Designing a nanobody against antidote epsilon protein

A histidine stands out from a helix of the antidote epsilon protein of Gardnerella vaginalis, offering a flat ring in a largely polar site. The starting binder, a 124-residue nanobody, lays a tryptophan and a leucine against it.

Target sequence: MFGLFNSFRKSSSGNTLSSLDNYRLTLGIELFKERGAAVLGRLHRYQKKRNISIDDDSNPSIQASNKLSDLVNTKVYCISSFDELKKFNQQLDNVEKSFLKS

Starting nanobody: QVKLEESGGGSVQTGGSLRLTCAASGRTSDILVMGWFRQAPGKEREFVSGIRRNGVISGYADSVKGRFTISRDNAKNTVDLQMNSLKPEDTAIYYCAAEGWDGGSPYGYPYQYWGQGTQVTVSS

Co-folded model of the target and the binder:
């Protein structure tokens, strides 16, 4: 995962991030992917325990898992700033608060 | 478990087209997302496109937008990648991948299932 620091992303604003900041963003993205996969799995187990249909697109937990799956599987490859990464992590927090805590 | 098999790879000249197919077998009723990745020699594997079981396209890599189209046939458990206006830069091994409803494996990324890959070569 180390190396090729500049090959992973460009600044979203057109400004070049420092080499240290690019390295930190890359690590943050990898941590987001790992956490996102874990949260997604917990959400799937939540759905199965409640006999929620995988195809019930109107169910809030299904909508949440579809959105989370997009973030982790697809949109993660477009993250180019700490602000975007922060917003992505906050969406994981929101899923945990809504379905997986208390 | 889920098995994924790619087909449709081959050689084509610049400007040509190819259609890749990924066939899923096993516990396919739990597949939530199928997608395509590619890996050129000496480069890291990169996302190409993904599609959810309800047919919503989750995205395309910027380098392929407007040229590649992903589609899904749930009855056949297949996902196709139509690749038009091919360039030498598209030369890579193309991998099919899938996220299952048993996702969140501690072993890794959201895509838990991977195919063996199919070679696409675009000559100038």
């Amino acid at each position: 995962m180390f190396g090729l620091f500049n090959s992973f992303r460009k600044s979203s604003s057109g400004n070049t991030l420092s080499s240290l900041d690019n390295y930190r963003l890359t690590l943050g993205i990898e941590l987001f992917k790992e956490r996102g996969a874990a949260v997604l799995g917990r959400l799937h187990r939540y759905q199965k325990k409640r006999n929620i249909s995988i195809d019930d697109d109107s169910n809030p937990s299904i909508q949440a898992s579809n959105k989370l799956s997009d973030l982790v599987n697809t949109k993660v490859y477009c993250i180019s700033s700490f602000d975007e990464l922060k917003k992505f992590n906050q969406q994981l927090d929101n899923v945990e608060k809504s379905f997986l805590k208390s | 478990q889920v098995k994924l098999e790619e087909s449709g790879g081959g050689s084509v000249q610049t400007g040509g087209s190819l259609r890749l197919t990924c066939a899923a077998s096993g516990r396919t009723s739990d597949i939530l997302v199928m997608g395509w990745f590619r890996q050129a020699p000496g480069k890291e594997r990169e996302f190409v496109s993904g599609i959810r079981r309800n047919g919503v396209i989750s995205g395309y890599a910027d380098s392929v937008k407007g040229r590649f189209t992903i589609s899904r046939d749930n009855a056949k458990n297949t996902v196709d990648l139509q690749m038009n206006s091919l360039k030498p830069e598209d030369t890579a091994i193309y991998y099919c991948a899938a996220e299952g409803w048993d996702g969140g494996s501690p072993y890794g990324y959201p895509y838990q299932y991977w195919g063996q890959g199919t070679q696409v070569t675009v000559s100038s």

Every structure here, and every gain, loss or tie in binding, is computed rather than measured. Each step mutates the parent, meaning the best design so far. Numbering is sequential along each chain and follows no antibody scheme, and residues belong to the binder unless marked as the target's.

Step 1. True or false: does G104S in CDR3 leave binding much as it is in the parent? Prediction: False; binding deteriorates. G104 only grazes target A37 and G41, and the variant cannot be placed reliably. In this pose the loop may lack room for a side chain.

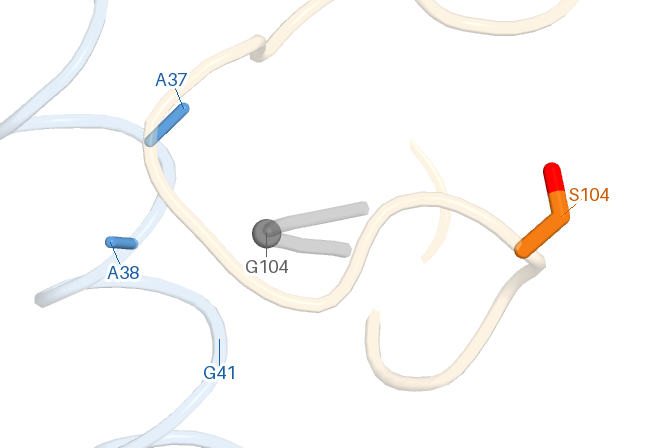
G104S near target A37, A38 and G41, with the variant overlaid on the parent's pose, the old residue gray, the new one orange and target residues blue. Here and below, any dashes link polar atoms that lie close in one sampled model; a bond that most other predictions lack is treated as absent in the text.

Step 2. Does D30K+S58T improve, impair or maintain binding? Prediction: It likely impairs it. D30 in CDR1 brushes target K48 and I54, while S58 in CDR2 hydrogen-bonds to target T74. The variant has no dependable pose, so charge repulsion from the lysine and crowding by threonine's methyl group both remain possible causes.

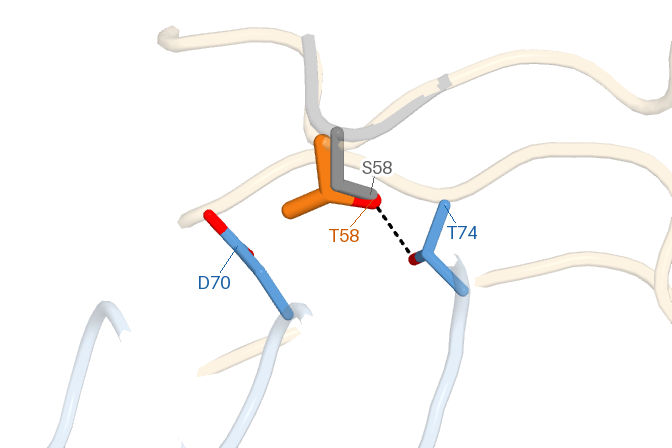
S58T beside target D70 and T74.

Step 3. Does the R52N variant gain or lose affinity? Prediction: It loses a great deal. R52 in CDR2 lies against target N66 and forms a salt bridge with target D70. Asparagine is probably too short to substitute and has no charge to offer, and no reliable pose emerges. The starting design remains the parent.

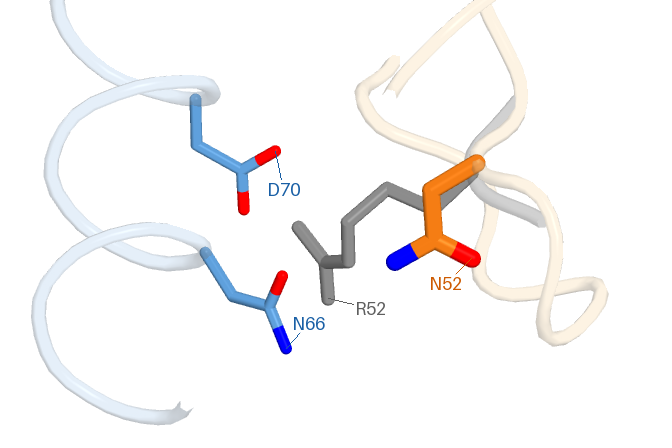
R52N overlaid on the parent's pose, with target N66 and D70.

Step 4. Does the W101Y+P106S variant bind more tightly than the parent? Prediction: Yes, it does. In CDR3, W101 rests against target H44, Q47, K48 and I54. Tyrosine retains most of that packing and a hydrogen bond to target Q47, and adds one to the backbone of target H44. Position 106 makes no lasting contact either way.

Nearby, Y109 gains contact with target E30 and E34, P110 moves from target N73 to K33, and E99 loses its hydrogen bond to target S69. A smaller ring with a polar tip may suit the patch, but neither mutation is tested alone. Both are carried forward.

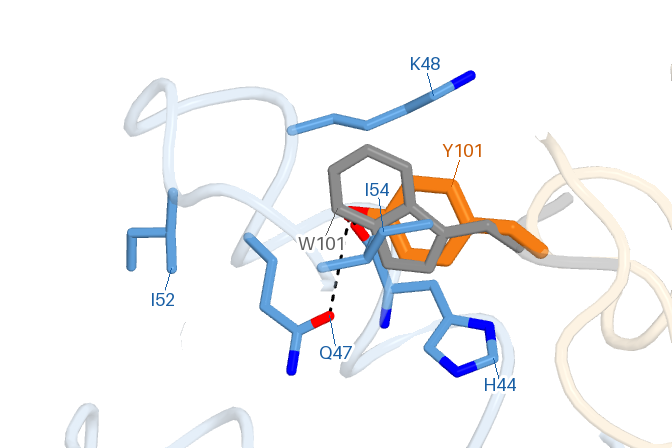
W101Y among target H44, Q47, K48, I52 and I54.

Step 5. Is there any binding benefit from G50T+I57P+E99A? Prediction: Yes, a benefit. In CDR2, T50 hydrogen-bonds to target T74 where glycine had no stable contact, and position 57 stays clear of the target. In CDR3, residue 99 only skims target N73, before and after.

The pose shifts: V33 meets target N73, S58 moves its hydrogen bond from target T74 to D70, L32 leaves target H44, and Y109 leaves target E30. Adding a hydroxyl and removing an unpaired charge may both help. All three mutations enter the parent.

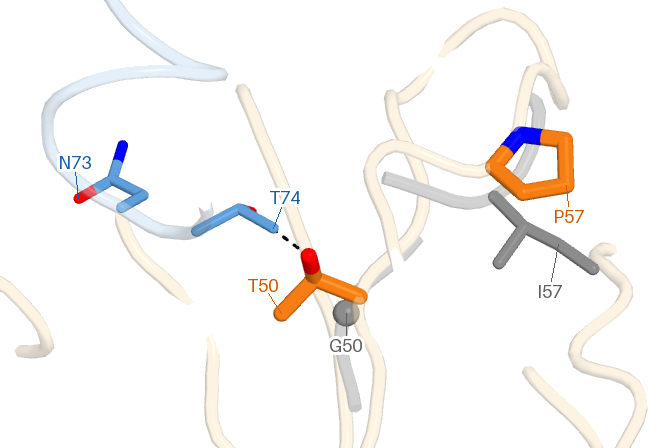
G50T and I57P with target N73 and T74.

Step 6. True or false: does R53G+Y107E make little difference to binding? Prediction: False; binding deteriorates sharply. R53 in CDR2 gives up its packing on target I54 and its salt bridge to target D55, and residue 107 in CDR3 loses contact with target E34. The binder docks differently, with G53 just reaching target E34. The lost charge pair is a plausible cause, though a glutamate near an acidic patch could also hurt.

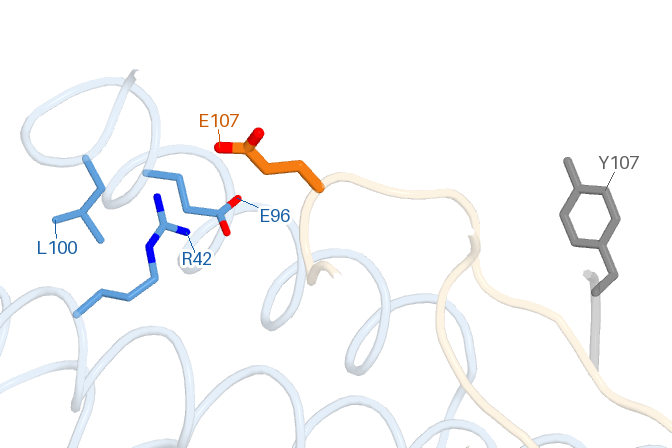
Y107E with target R42, E96 and L100, the parent overlaid on the variant's pose.

Step 7. On the current parent, does R52N improve, impair or maintain binding? Prediction: It likely impairs it severely. N52 holds neither target N66 nor D70. As the pose shifts, R53 also lets go of target I54 and D55, and framework F47 leaves target T74. The arginine at 52 appears to hold its neighbours in register.

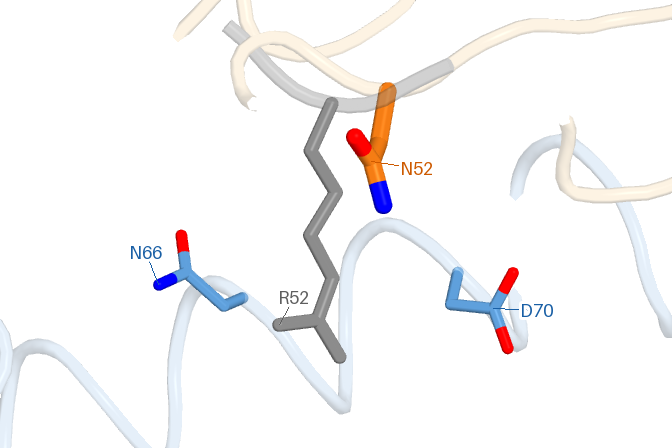
R52N beside target N66 and D70.

Step 8. Does the D30V+T50I+Y111N variant gain or lose affinity? Prediction: It loses heavily. D30 barely reaches target H44, but T50 hydrogen-bonds to target T74, and Y111 in CDR3 both packs against target N73 and bonds to its backbone. The variant takes another pose, with I50 against target E30 and the other two mutated residues disengaged. Losing those hydrogen bonds probably contributes.

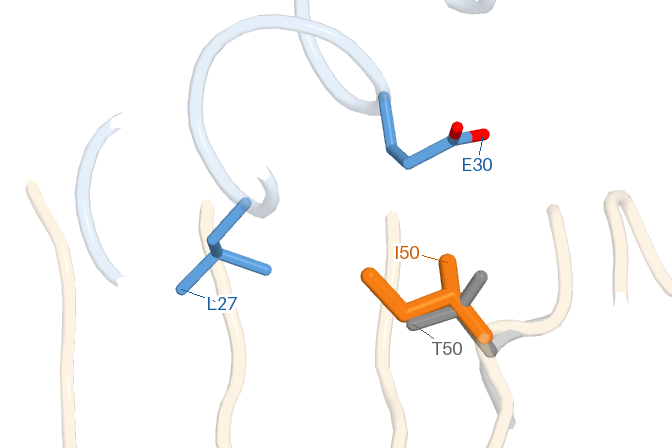
T50I with target L27 and E30, the parent overlaid on the variant's pose.

Step 9. Does the Y111V variant bind the target more tightly than the parent? Prediction: No; binding is weaker. Valine loses both the packing and the backbone hydrogen bond at target N73, and a new contact between L32 and target I54 in the shifted pose does not compensate. The position seems to need tyrosine's reach and hydrogen bonding.

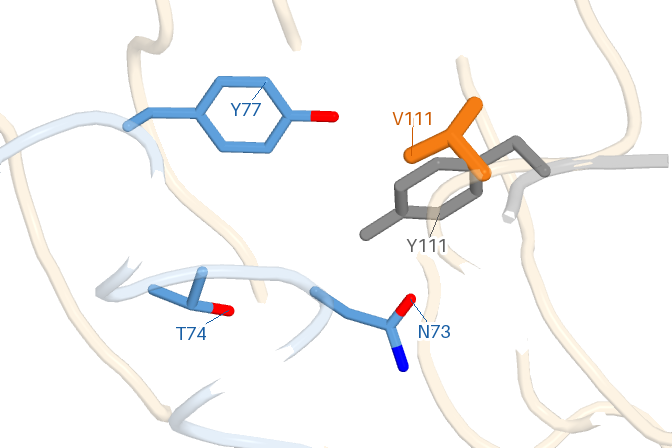
Y111V near target N73, T74 and Y77.

Step 10. Is there any binding benefit from R53H? Prediction: None; it is a liability. Histidine still leans on target I54, but the salt bridge to target D55 disappears, along with the hydrogen bond from N54 to target D57. This acidic loop apparently prefers a long, reliably positive side chain.

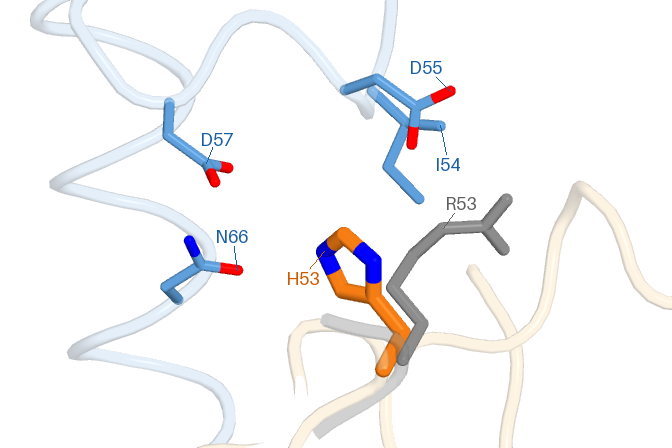
R53H with target I54, D55, D57 and N66.

Step 11. True or false: on the current parent, does G104S change binding very little? Prediction: False; binding improves. Neither glycine nor serine makes a lasting contact here, so the effect looks indirect. The pose shifts, L32 settles against target I54, and Y101 hydrogen-bonds to the backbone of target L40. Unlike in step 1, residue 104 starts clear of the target, which may let serine reshape the loop without crowding. G104S is carried forward.

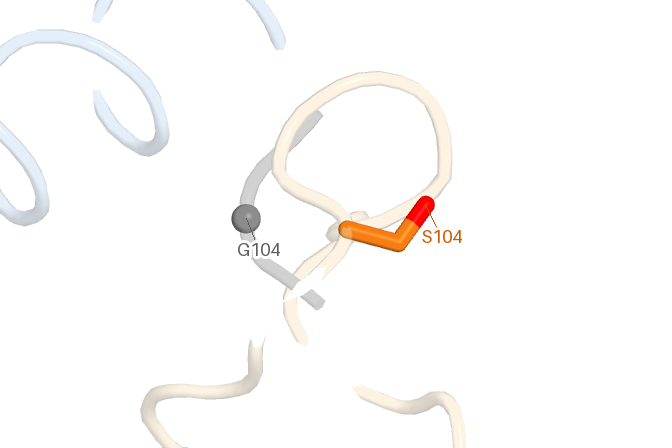
G104S with the parent overlaid on the variant's pose and no target residue near enough to draw.

Step 12. Does V33A in CDR1 improve, impair or maintain binding? Prediction: It likely maintains it. Alanine touches target N73 as valine does, suggesting that the extra methyl groups add little. The parent keeps V33.

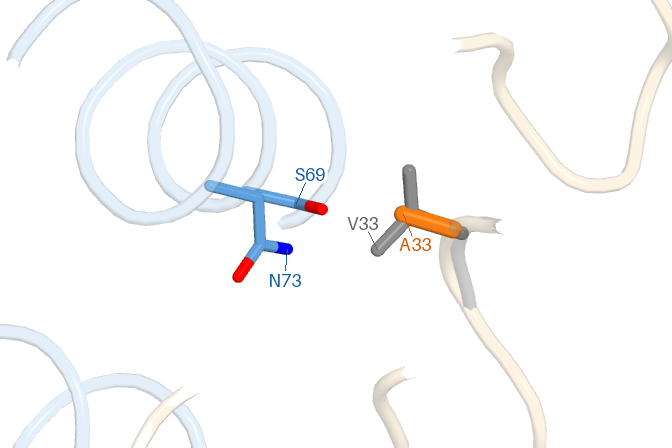
V33A beside target S69 and N73.

Step 13. Does the L32I+R53I+Y111K variant gain or lose affinity? Prediction: It suffers a large loss. In the parent, L32 of CDR1 and R53 share target I54, R53 pairs with target D55, and Y111 holds target N73. The variant binds in a different orientation, with I32 on target L31 and E34, and I53 and K111 out of contact. Steps 9 and 10 make positions 53 and 111 the likely culprits, leaving the effect of L32I unknown.

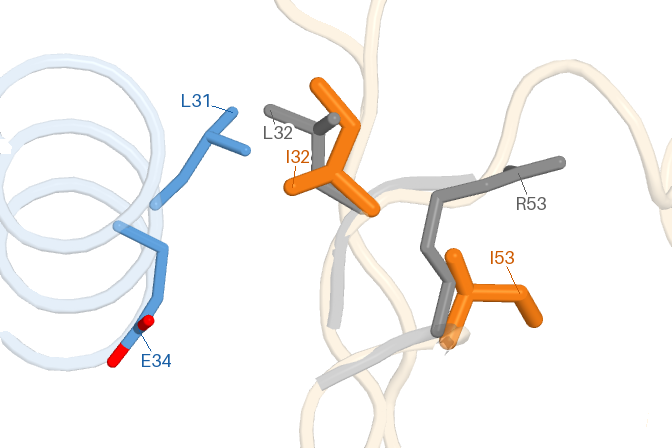
L32I and R53I with target L31 and E34, the parent overlaid on the variant's pose.

Step 14. Does the Y101T+P110L variant bind more tightly than the parent? Prediction: No; it binds more weakly. Y101 spans target L40, G41, H44 and I54, whereas threonine reaches only target H44 and loses the backbone hydrogen bond. L110 finds target A37 where proline had no stable partner, but this apparently cannot replace the ring.

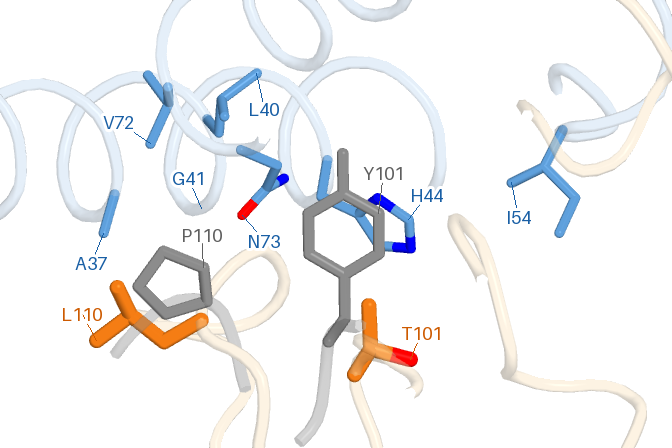
Y101T and P110L among target A37, L40, G41, H44, I54, V72 and N73.

Step 15. Is there any binding benefit from L32D+N54L+Y107A? Prediction: None; it is a major liability. Residue 32 trades packing on target I54 for a hydrogen bond to target S69. In CDR2, L54 cannot keep asparagine's bond to target D57 and only brushes the surface, while position 107 remains out of contact.

In the shifted pose, R52 bonds to target N66 and S69, but both R52 and S58 lose their bonds to target D70, and F47 leaves target T74. The new hydrogen bonds seem a poor exchange for the salt bridge and packing.

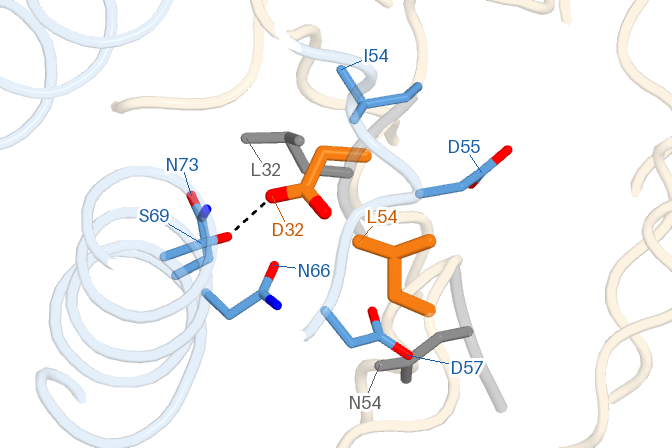
N54L and L32D with target I54, D55, D57, N66, S69 and N73.

Step 16. True or false: does A99E leave binding nearly unchanged? Prediction: False; binding deteriorates greatly. The restored glutamate hydrogen-bonds to target N73 and L32 regains target H44, but the pose shifts and Y101 loses its bond to the backbone of target L40. Burying a larger, charged group probably costs more than its hydrogen bond repays. This single reversal supports a role for E99A in step 5.

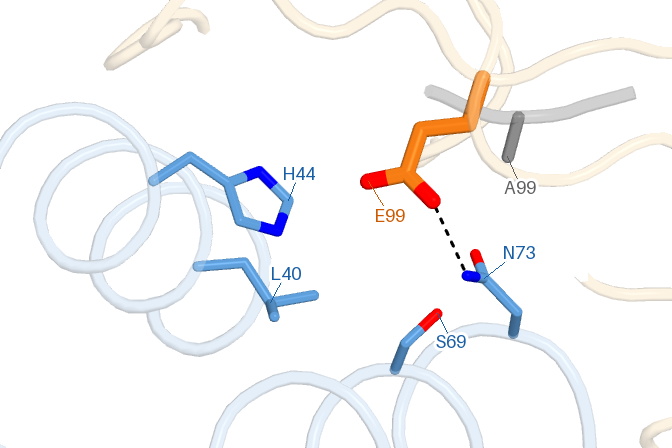
A99E among target L40, H44, S69 and N73.

Step 17. Does S58H+Y107N improve, impair or maintain binding? Prediction: It likely impairs it badly. S58 hydrogen-bonds to target D70 and nestles against target T74, and histidine does neither. Position 107 has no steady partner in either design. The pose shifts so that P57 meets target D70 and R52 swaps its salt bridge for a bond to the backbone of target N66. L32 also leaves target I54, and Y101 loses its bond to target L40. Histidine may be too bulky here, though it is not tested alone.

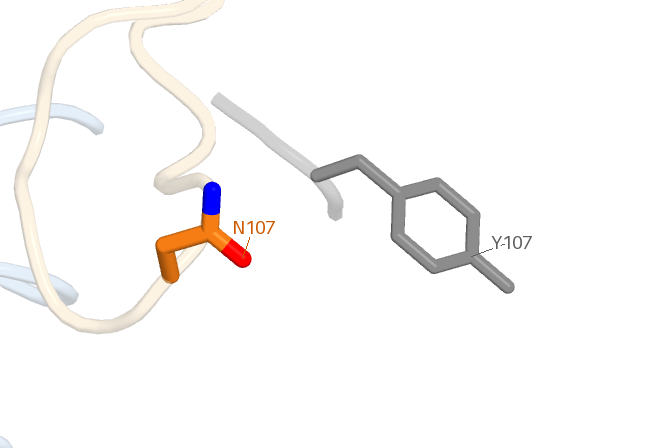
Y107N with the parent overlaid on the variant's pose and no target residue within drawing range.

Step 18. Does the Y101S variant gain or lose affinity? Prediction: It loses affinity. The pose shifts, and serine keeps only target H44, giving up target L40, G41 and I54. As with threonine, a hydroxyl on a short side chain seems unable to stand in for the broad ring.

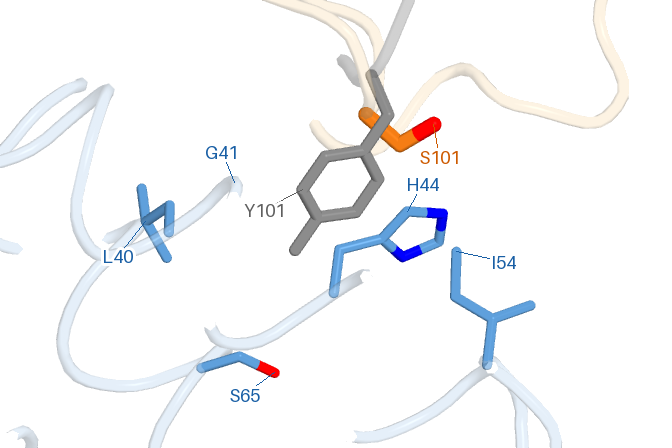
Y101S with target L40, G41, H44, I54 and S65.

The best design comes from step 11 and carries G50T+I57P+E99A+W101Y+G104S+P106S. It is predicted to bind far better than the start, with a confidently modelled interface.

Final nanobody: QVKLEESGGGSVQTGGSLRLTCAASGRTSDILVMGWFRQAPGKEREFVSTIRRNGVPSGYADSVKGRFTISRDNAKNTVDLQMNSLKPEDTAIYYCAAAGYDGSSSYGYPYQYWGQGTQVTVSS

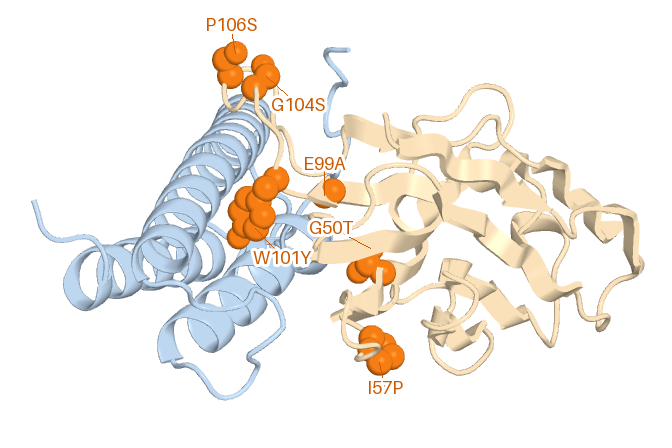
The whole final complex, with the target pale blue, the binder pale orange and side chains that differ from the start as orange spheres.

For this target, the predictions favor arginines at 52 and 53, paired with target D70 and D55. Around them they favor compact polar side chains: T50 for target T74, S58 for target D70 and N54 for target D57, although these are only tested alongside other mutations. They also favor tyrosines that combine packing with backbone hydrogen bonds, Y101 across target L40, G41, H44 and I54, and Y111 at target N73. L32 covers target I54, and the untested framework residues F37 and F47 lie against target Y77.

Position 99 is predicted to do much better as alanine than as glutamate, position 33 accepts valine or alanine, and serine at 104 helps only with the earlier mutations in place. The changes to avoid are removing either arginine's charge, shrinking either tyrosine to a small side chain, restoring the acid at 99 and, less certainly, enlarging S58.